Side-chain swaps in a minibinder for an SRPBCC family protein

The target is an SRPBCC family protein from Acidobacteriota.

Target sequence: MSVRDIPRSEWPTALQEFSNDHRAWLATVERIDVVGERHVEAVERPLSAVTPEMEARRVVGIAIQFQADSHSRTVHVNTPTRLRVDQSGGGTARALEIEAANGERTRIRFRAIPLPEALDGIAPGEI

Starting binder: SEEKIAEKAKEIIAKIRGGGYLTKEDREALKAFEEEVRRELPEPEAQRYLTEIYLAYKEQLKNNPGFREARDARRAERRAAQ

Modelled complex:
Amino acid sequence: MSVRDIPRSEWPTALQEFSNDHRAWLATVERIDVVGERHVEAVERPLSAVTPEMEARRVVGIAIQFQADSHSRTVHVNTPTRLRVDQSGGGTARALEIEAANGERTRIRFRAIPLPEALDGIAPGEI
Amino acid sequence: SEEKIAEKAKEIIAKIRGGGYLTKEDREALKAFEEEVRRELPEPEAQRYLTEIYLAYKEQLKNNPGFREARDARRAERRAAQ
């Protein structure tokens, strides 16, 4: 609901803060191509970082790093043109969306960790 | 204190990894722990501790049929009581 466009001048700081806030949170990463088809890159994997790739003082790419089983995996977004943060909860962001020059969008989203009902036998992904 | 929370989280994870059934008392203690963690730590840190416990629970369910059977039996009991 409360989606905010981040000015480009703020991208390096915003990405560092986003990484710090969501380190080890379970991320779902999707790429939406120019025809609107969704391609799932990760489902609920611990996020390591979301970092800018710099050329001089310009962000020319964004790298999303997460754990896939026993390996680290990176999704790269080349030539990002827009960065949007979903802070609908009023606090820690729930999602990040990166639009690239080719029109593709990459979305990182998080869900709340299940409460005791999940540990009481109703864990997500087991239903 | 965060040190005490970290110690409690490790104890909970060890109990989950030791196998067996989480008792009603265990689940009540975990609920109290979640409330304590969310009360005492900023959301980024709180969520990290709860995620670590959740991942240990998921891994135990994946790898331990007896643990999974106990969970399924508890689910069935709750559904029958509804």

All structures and binding effects described here are computed, and none has been measured.

The first candidate changes the binder's tyrosine 54 to leucine and arginine 71 to glutamate. Tyr54, in helix 3, rests against target Leu26, Ile113 and Pro124 and hydrogen-bonds to Arg111, while Arg71, in helix 4, touches target Gly121. At a quick pass, the prediction is that the pair hurts binding. Leu54 meets target Ile113, Ala118 and Ile122 but cannot hydrogen-bond, and Glu71 finds no lasting partner. New contacts from binder Glu34 and Arg38 apparently fail to compensate, so the starting design remains the incumbent.

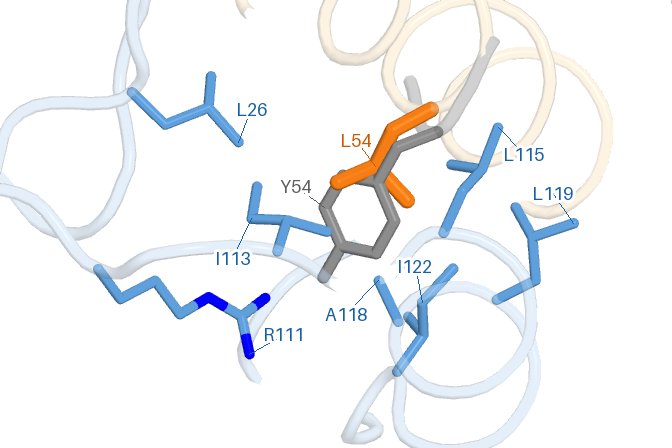
Tyrosine 54 to leucine near target Leu26, Arg111 and Ile113, with the old side chain gray, the new one orange and target residues blue. These views use one predicted model apiece and draw its polar contacts as dashes; the discussion ignores those that don't recur across predictions.

Next come glutamine 47 to tryptophan and tyrosine 57 to leucine, both in helix 3. Gln47 lies against target Trp25, and Tyr57 against target Leu119. The predicted consequence for complex formation is a large loss. No reliable binding arrangement emerges. Tryptophan may crowd the target strand, or leucine may fall short of Leu119.

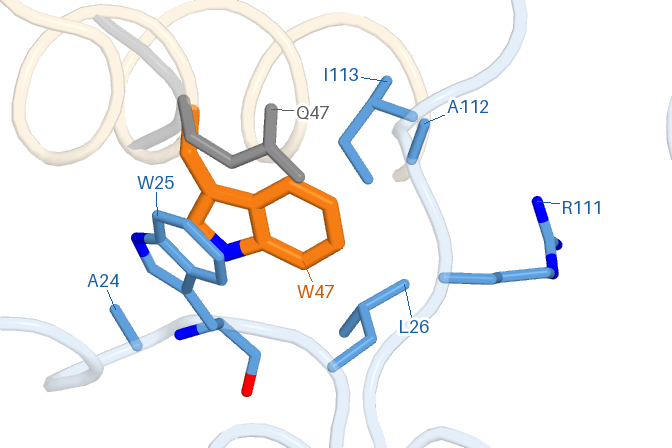
Glutamine 47 to tryptophan, overlaid on the incumbent's pose, near target Trp25, Leu26 and Ile113.

Leucine 55 to glutamine alters a helix 3 residue that leans on target Leu26. In the model, this appears to impair binding severely, and the binder's placement becomes uncertain. A polar amide is probably a poor substitute in a contact between hydrophobic side chains.

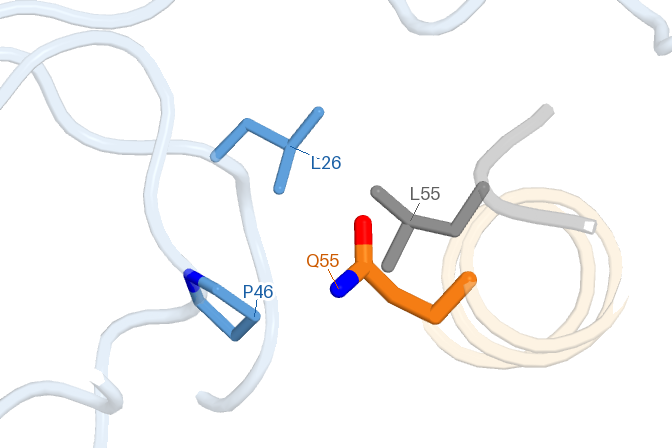
Leucine 55 to glutamine beside target Leu26 and Pro46.

Glutamate 34 to tryptophan is paired with glutamate 43 to isoleucine. Glu34, in helix 2, touches target Leu115. Glu43, in helix 3, sits against target Trp25, hydrogen-bonds to Thr92 and forms a salt bridge with Arg94. The pair seems to hurt predicted binding badly, leaving no convincing complex. Isoleucine cannot supply the polar bonds of Glu43, a plausible cause, though the bulky tryptophan may contribute.

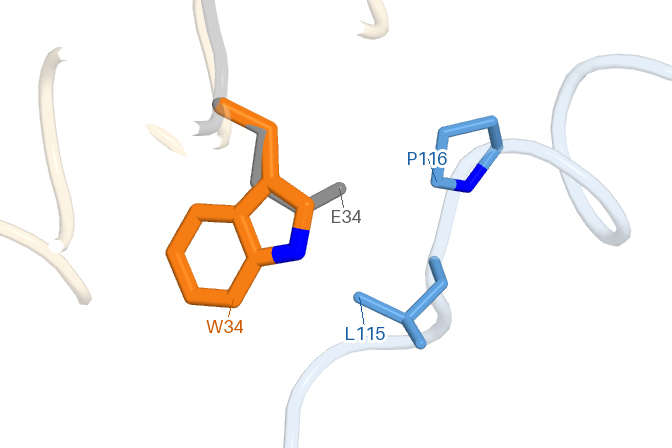
Glutamate 34 to tryptophan, overlaid on the incumbent's pose, near target Leu115 and Pro116.

The next swap is arginine 48 to glutamine. From helix 3, Arg48 hydrogen-bonds to the backbone of target Asn20 and Arg23 and lies along Arg23 and Ala24, close to the positive charge of Arg23. The computed effect on complex formation is a large loss, with no settled position for the binder. Arginine's reach and its bonds to backbone oxygens probably outweigh the repulsion between like charges.

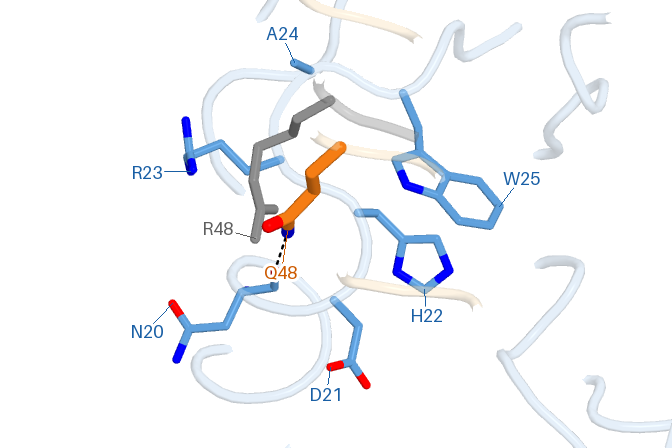
Arginine 48 to glutamine near target Asn20, Arg23 and Ala24.

Another candidate combines proline 44 to tyrosine with arginine 48 to aspartate. Pro44, early in helix 3, touches target Asp21 and makes a backbone hydrogen bond with Trp25, while Arg48 holds the target backbone at Asn20 and Arg23. Modeled binding is greatly impaired, and no dependable pose is found. Aspartate could in principle attract target Arg23, but it cannot donate arginine's hydrogen bonds. The tyrosine may also be at fault.

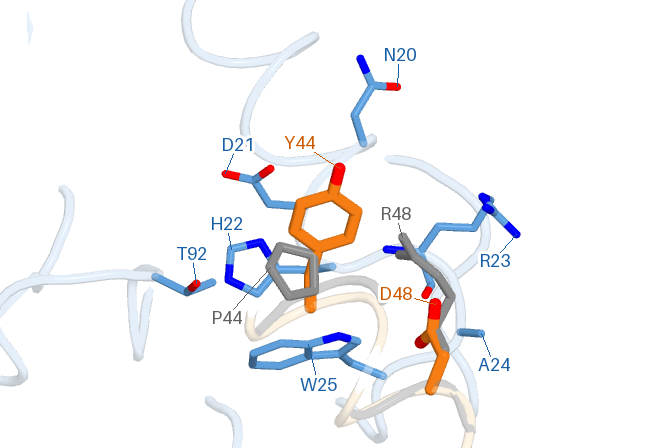
Arginine 48 to aspartate and proline 44 to tyrosine, overlaid on the incumbent's pose, near target Asp21, Arg23 and Trp25.

Arginine 38 to lysine changes a helix 2 residue that only grazes target Ile113. A first look at the prediction suggests that it helps binding. Lys38 keeps the positive charge and has no persistent partner on the target, so the contacts do not explain the gain. This candidate becomes the incumbent.

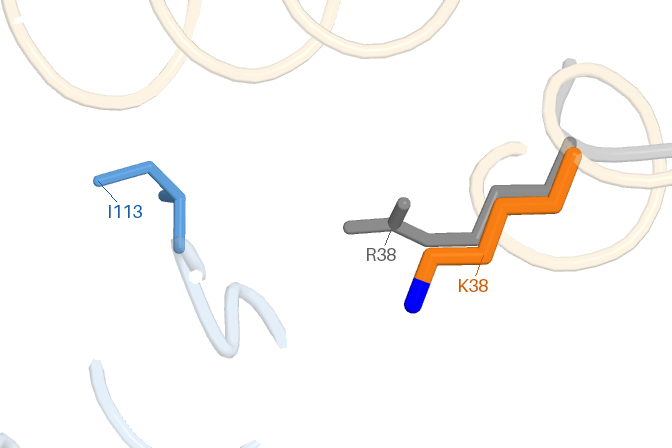
Arginine 38 to lysine near target Ile113.

Proline 44 to methionine replaces the ring that sits by target Asp21 and Trp25. The expected result for complex formation is a large loss, and the binder no longer docks convincingly. Proline has a constrained backbone and often suits the first turn of a helix, so a flexible replacement may position this end of helix 3 less well.

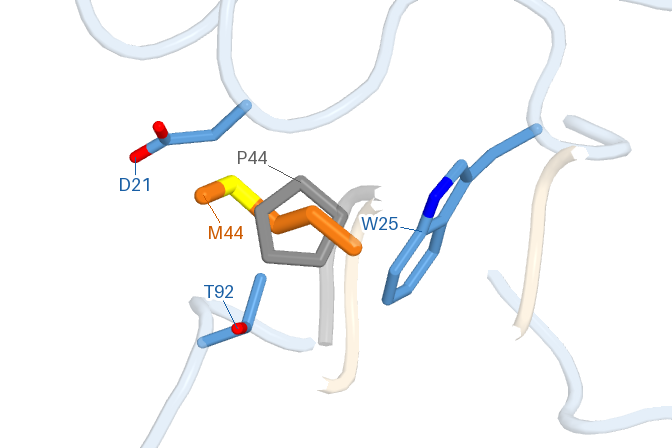
Proline 44 to methionine near target Asp21, Trp25 and Thr92.

Proline 44 to arginine comes with glutamine 47 to isoleucine. Both original residues contact target Trp25, and Pro44 also meets Asp21. As modeled, the pair appears to weaken binding greatly. With no trustworthy arrangement, there is no evidence that arginine pairs with target Asp21. Losing the proline could be enough, which leaves the effect of isoleucine unknown.

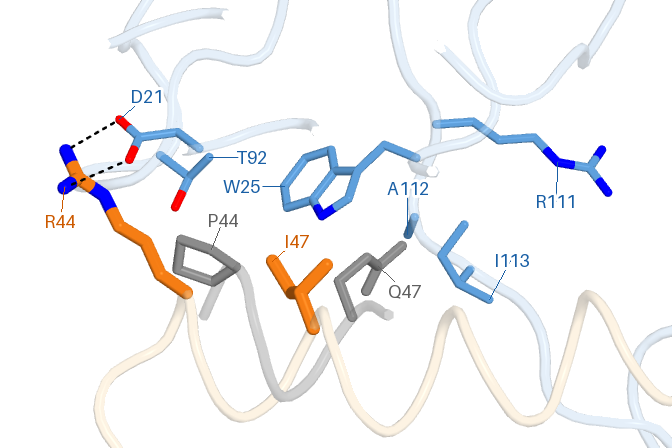
Proline 44 to arginine and glutamine 47 to isoleucine near target Asp21, Trp25 and Ile113.

The following candidate carries tyrosine 21 to proline and threonine 51 to serine. Tyr21, in a binder loop, hydrogen-bonds to the backbone of target Leu119, and Thr51, in helix 3, touches target Leu26. The pair seems to help predicted binding. Pro21 makes no lasting target contact, while Ser51 stays against Leu26. Nearby contacts shift: binder Leu50 trades target Leu115 for Ile113, Tyr54 trades Ala118 for Pro114, and Leu55 reaches Pro46. The smaller serine may let helix 3 settle differently, or proline may stiffen the loop. Both swaps join the incumbent.

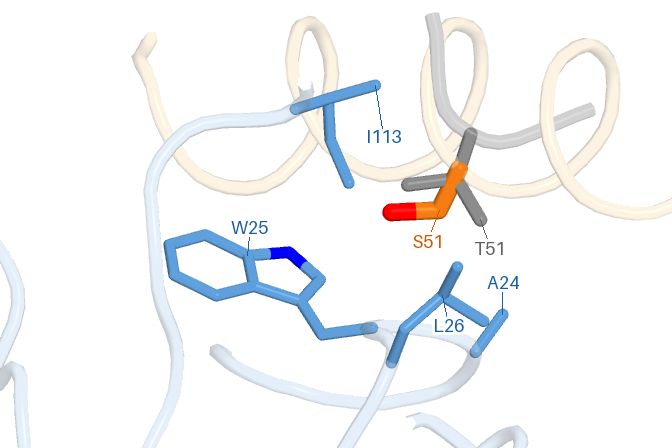
Threonine 51 to serine near target Trp25, Leu26 and Ile113.

Glutamate 34 to tyrosine changes a helix 2 residue that now rests on target Pro116. The predicted consequence for complex formation is essentially no difference. Tyr34 lies against target Leu115 instead, apparently exchanging one contact for a comparable one. The incumbent keeps its glutamate.

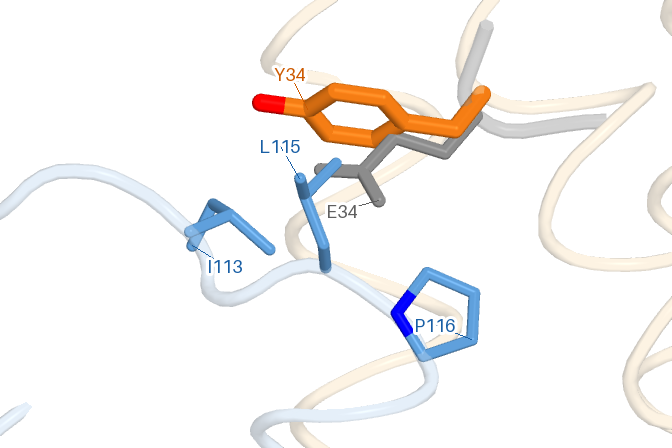
Glutamate 34 to tyrosine near target Leu115 and Pro116.

Alanine 9 to asparagine is made together with leucine 30 to isoleucine. Ala9, in helix 1, has no regular target contact, and Leu30, in helix 2, touches target Leu119. In the model, the pair appears to enhance binding. Asn9 also stays clear of the target, but Ile30 meets both Leu115 and Leu119. Binder Glu59 gains a salt bridge with target Arg45, while binder Leu50 leaves Ile113. Isoleucine's branching may fit the target's leucines better, although neither swap is tested alone. Both are carried forward.

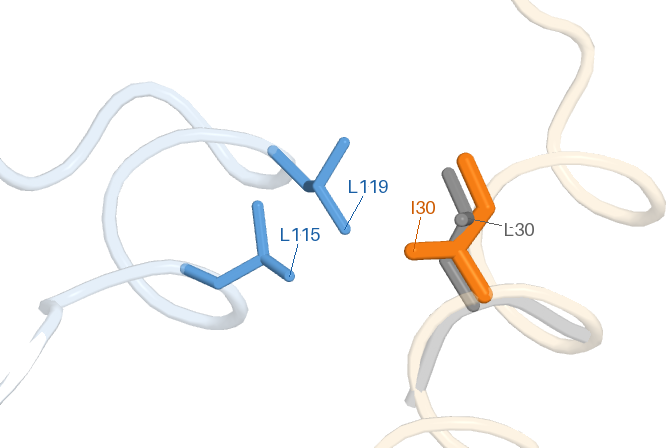
Leucine 30 to isoleucine beside target Leu115 and Leu119.

Next are lysine 58 to arginine and arginine 75 to phenylalanine. Lys58, in helix 3, forms a salt bridge with target Glu44. Arg75, in helix 4, touches target Gly121 and hydrogen-bonds to its backbone. At a quick pass, predicted binding suffers badly. Arg58 preserves the salt bridge, whereas Phe75 touches Gly121 without the hydrogen bond, and binder Arg71 loses contact with that glycine. This points toward the phenylalanine without isolating it.

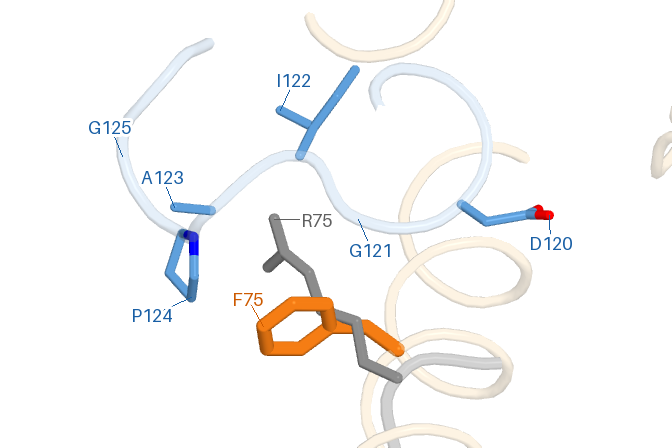
Arginine 75 to phenylalanine near target Asp120, Gly121 and Ile122.

Proline 44 to glycine removes the side chain that meets target Asp21, next to the backbone bond with Trp25. The computed consequence for complex formation is a large loss. Gly44 retains that bond but no longer touches Asp21. Since both methionine and glycine fare poorly, proline's particular shape and rigidity probably matter more than size alone.

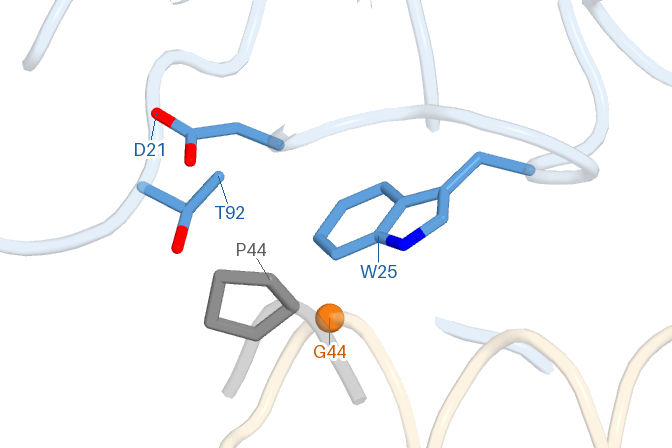
Proline 44 to glycine near target Asp21, Trp25 and Thr92.

Glutamate 43 to tyrosine accompanies proline 44 to lysine. Glu43 bonds to target Thr92 and Arg94 and leans on Trp25, while Pro44 contacts target Asp21 and Trp25. The model indicates greatly impaired binding. Tyr43 still touches Trp25 and Thr92 but loses the polar bonds. Lys44 gains a salt bridge with Asp21 and gives up the backbone bond to Trp25. Farther off, binder Glu59 loses its bridge to target Arg45. The new charge pair apparently cannot repay these losses.

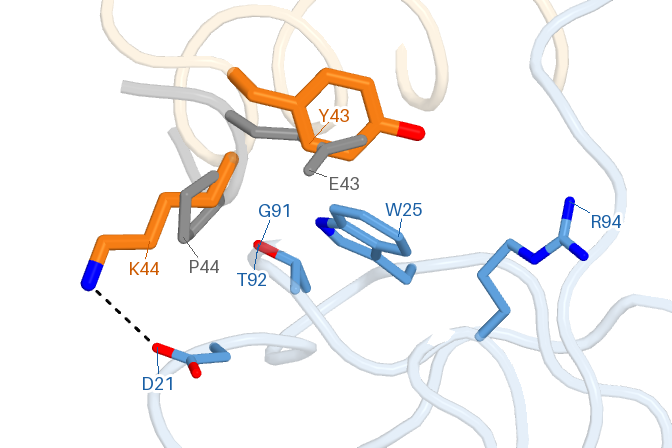
Glutamate 43 to tyrosine and proline 44 to lysine near target Asp21, Trp25, Thr92 and Arg94.

Glutamate 43 to serine is combined with serine 51 to tryptophan. Glu43 holds target Thr92 and Arg94, and Ser51 sits against target Leu26. The pair seems very harmful to predicted binding, and no credible pose results. Serine lacks glutamate's reach and charge, and tryptophan may be too large for a site that accommodates serine or threonine. Either could be responsible.

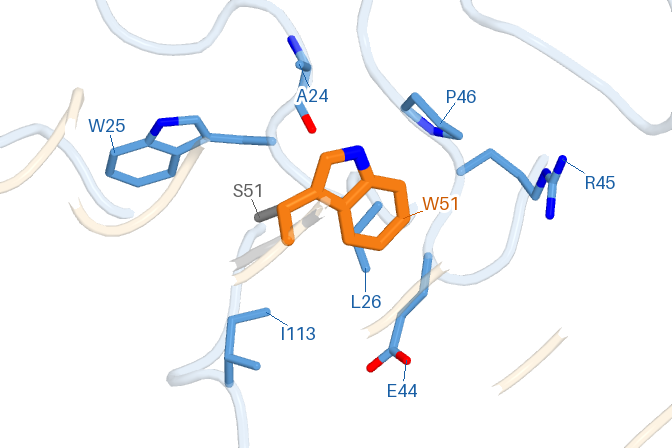
Serine 51 to tryptophan, overlaid on the incumbent's pose, near target Trp25, Leu26 and Pro46.

The best design overall carries alanine 9 to asparagine, tyrosine 21 to proline, leucine 30 to isoleucine, arginine 38 to lysine and threonine 51 to serine. It is predicted to bind far better than the start, with a confidently modeled interface.

Final binder: SEEKIAEKNKEIIAKIRGGGPLTKEDREAIKAFEEEVKRELPEPEAQRYLSEIYLAYKEQLKNNPGFREARDARRAERRAAQ

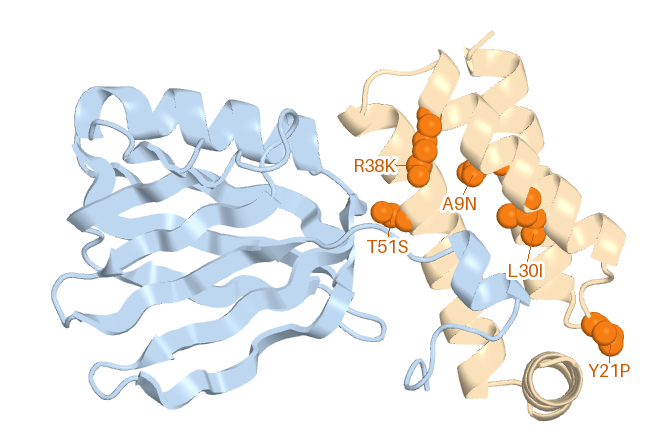
The final complex, with the target pale blue, the binder pale orange and side chains that differ from the start as orange spheres.

The predictions favor an interface carried by binder helix 3, along the target strand containing Trp25 and Leu26. The clearest preferences, from single swaps, are rigid proline at 44, arginine at 48 to bond with the target backbone, and hydrophobic leucine at 55, which ends up against target Pro46. Paired swaps suggest keeping glutamate at 43 for target Thr92 and Arg94, glutamine at 47, a small residue at 51, and tyrosines at 54 and 57, which combine packing with hydrogen bonds.

On the flanks, the models favor a branched hydrophobic residue at binder position 30 for target Leu115 and Leu119, and helix 4 arginines, including Arg75, along target Leu119 to Ile122. Binder position 34 accepts glutamate or tyrosine. The predictions argue against replacing Pro44, making position 55 polar, crowding the target strand with tryptophan, or giving up established hydrogen bonds for hydrophobic bulk or a possible new salt bridge.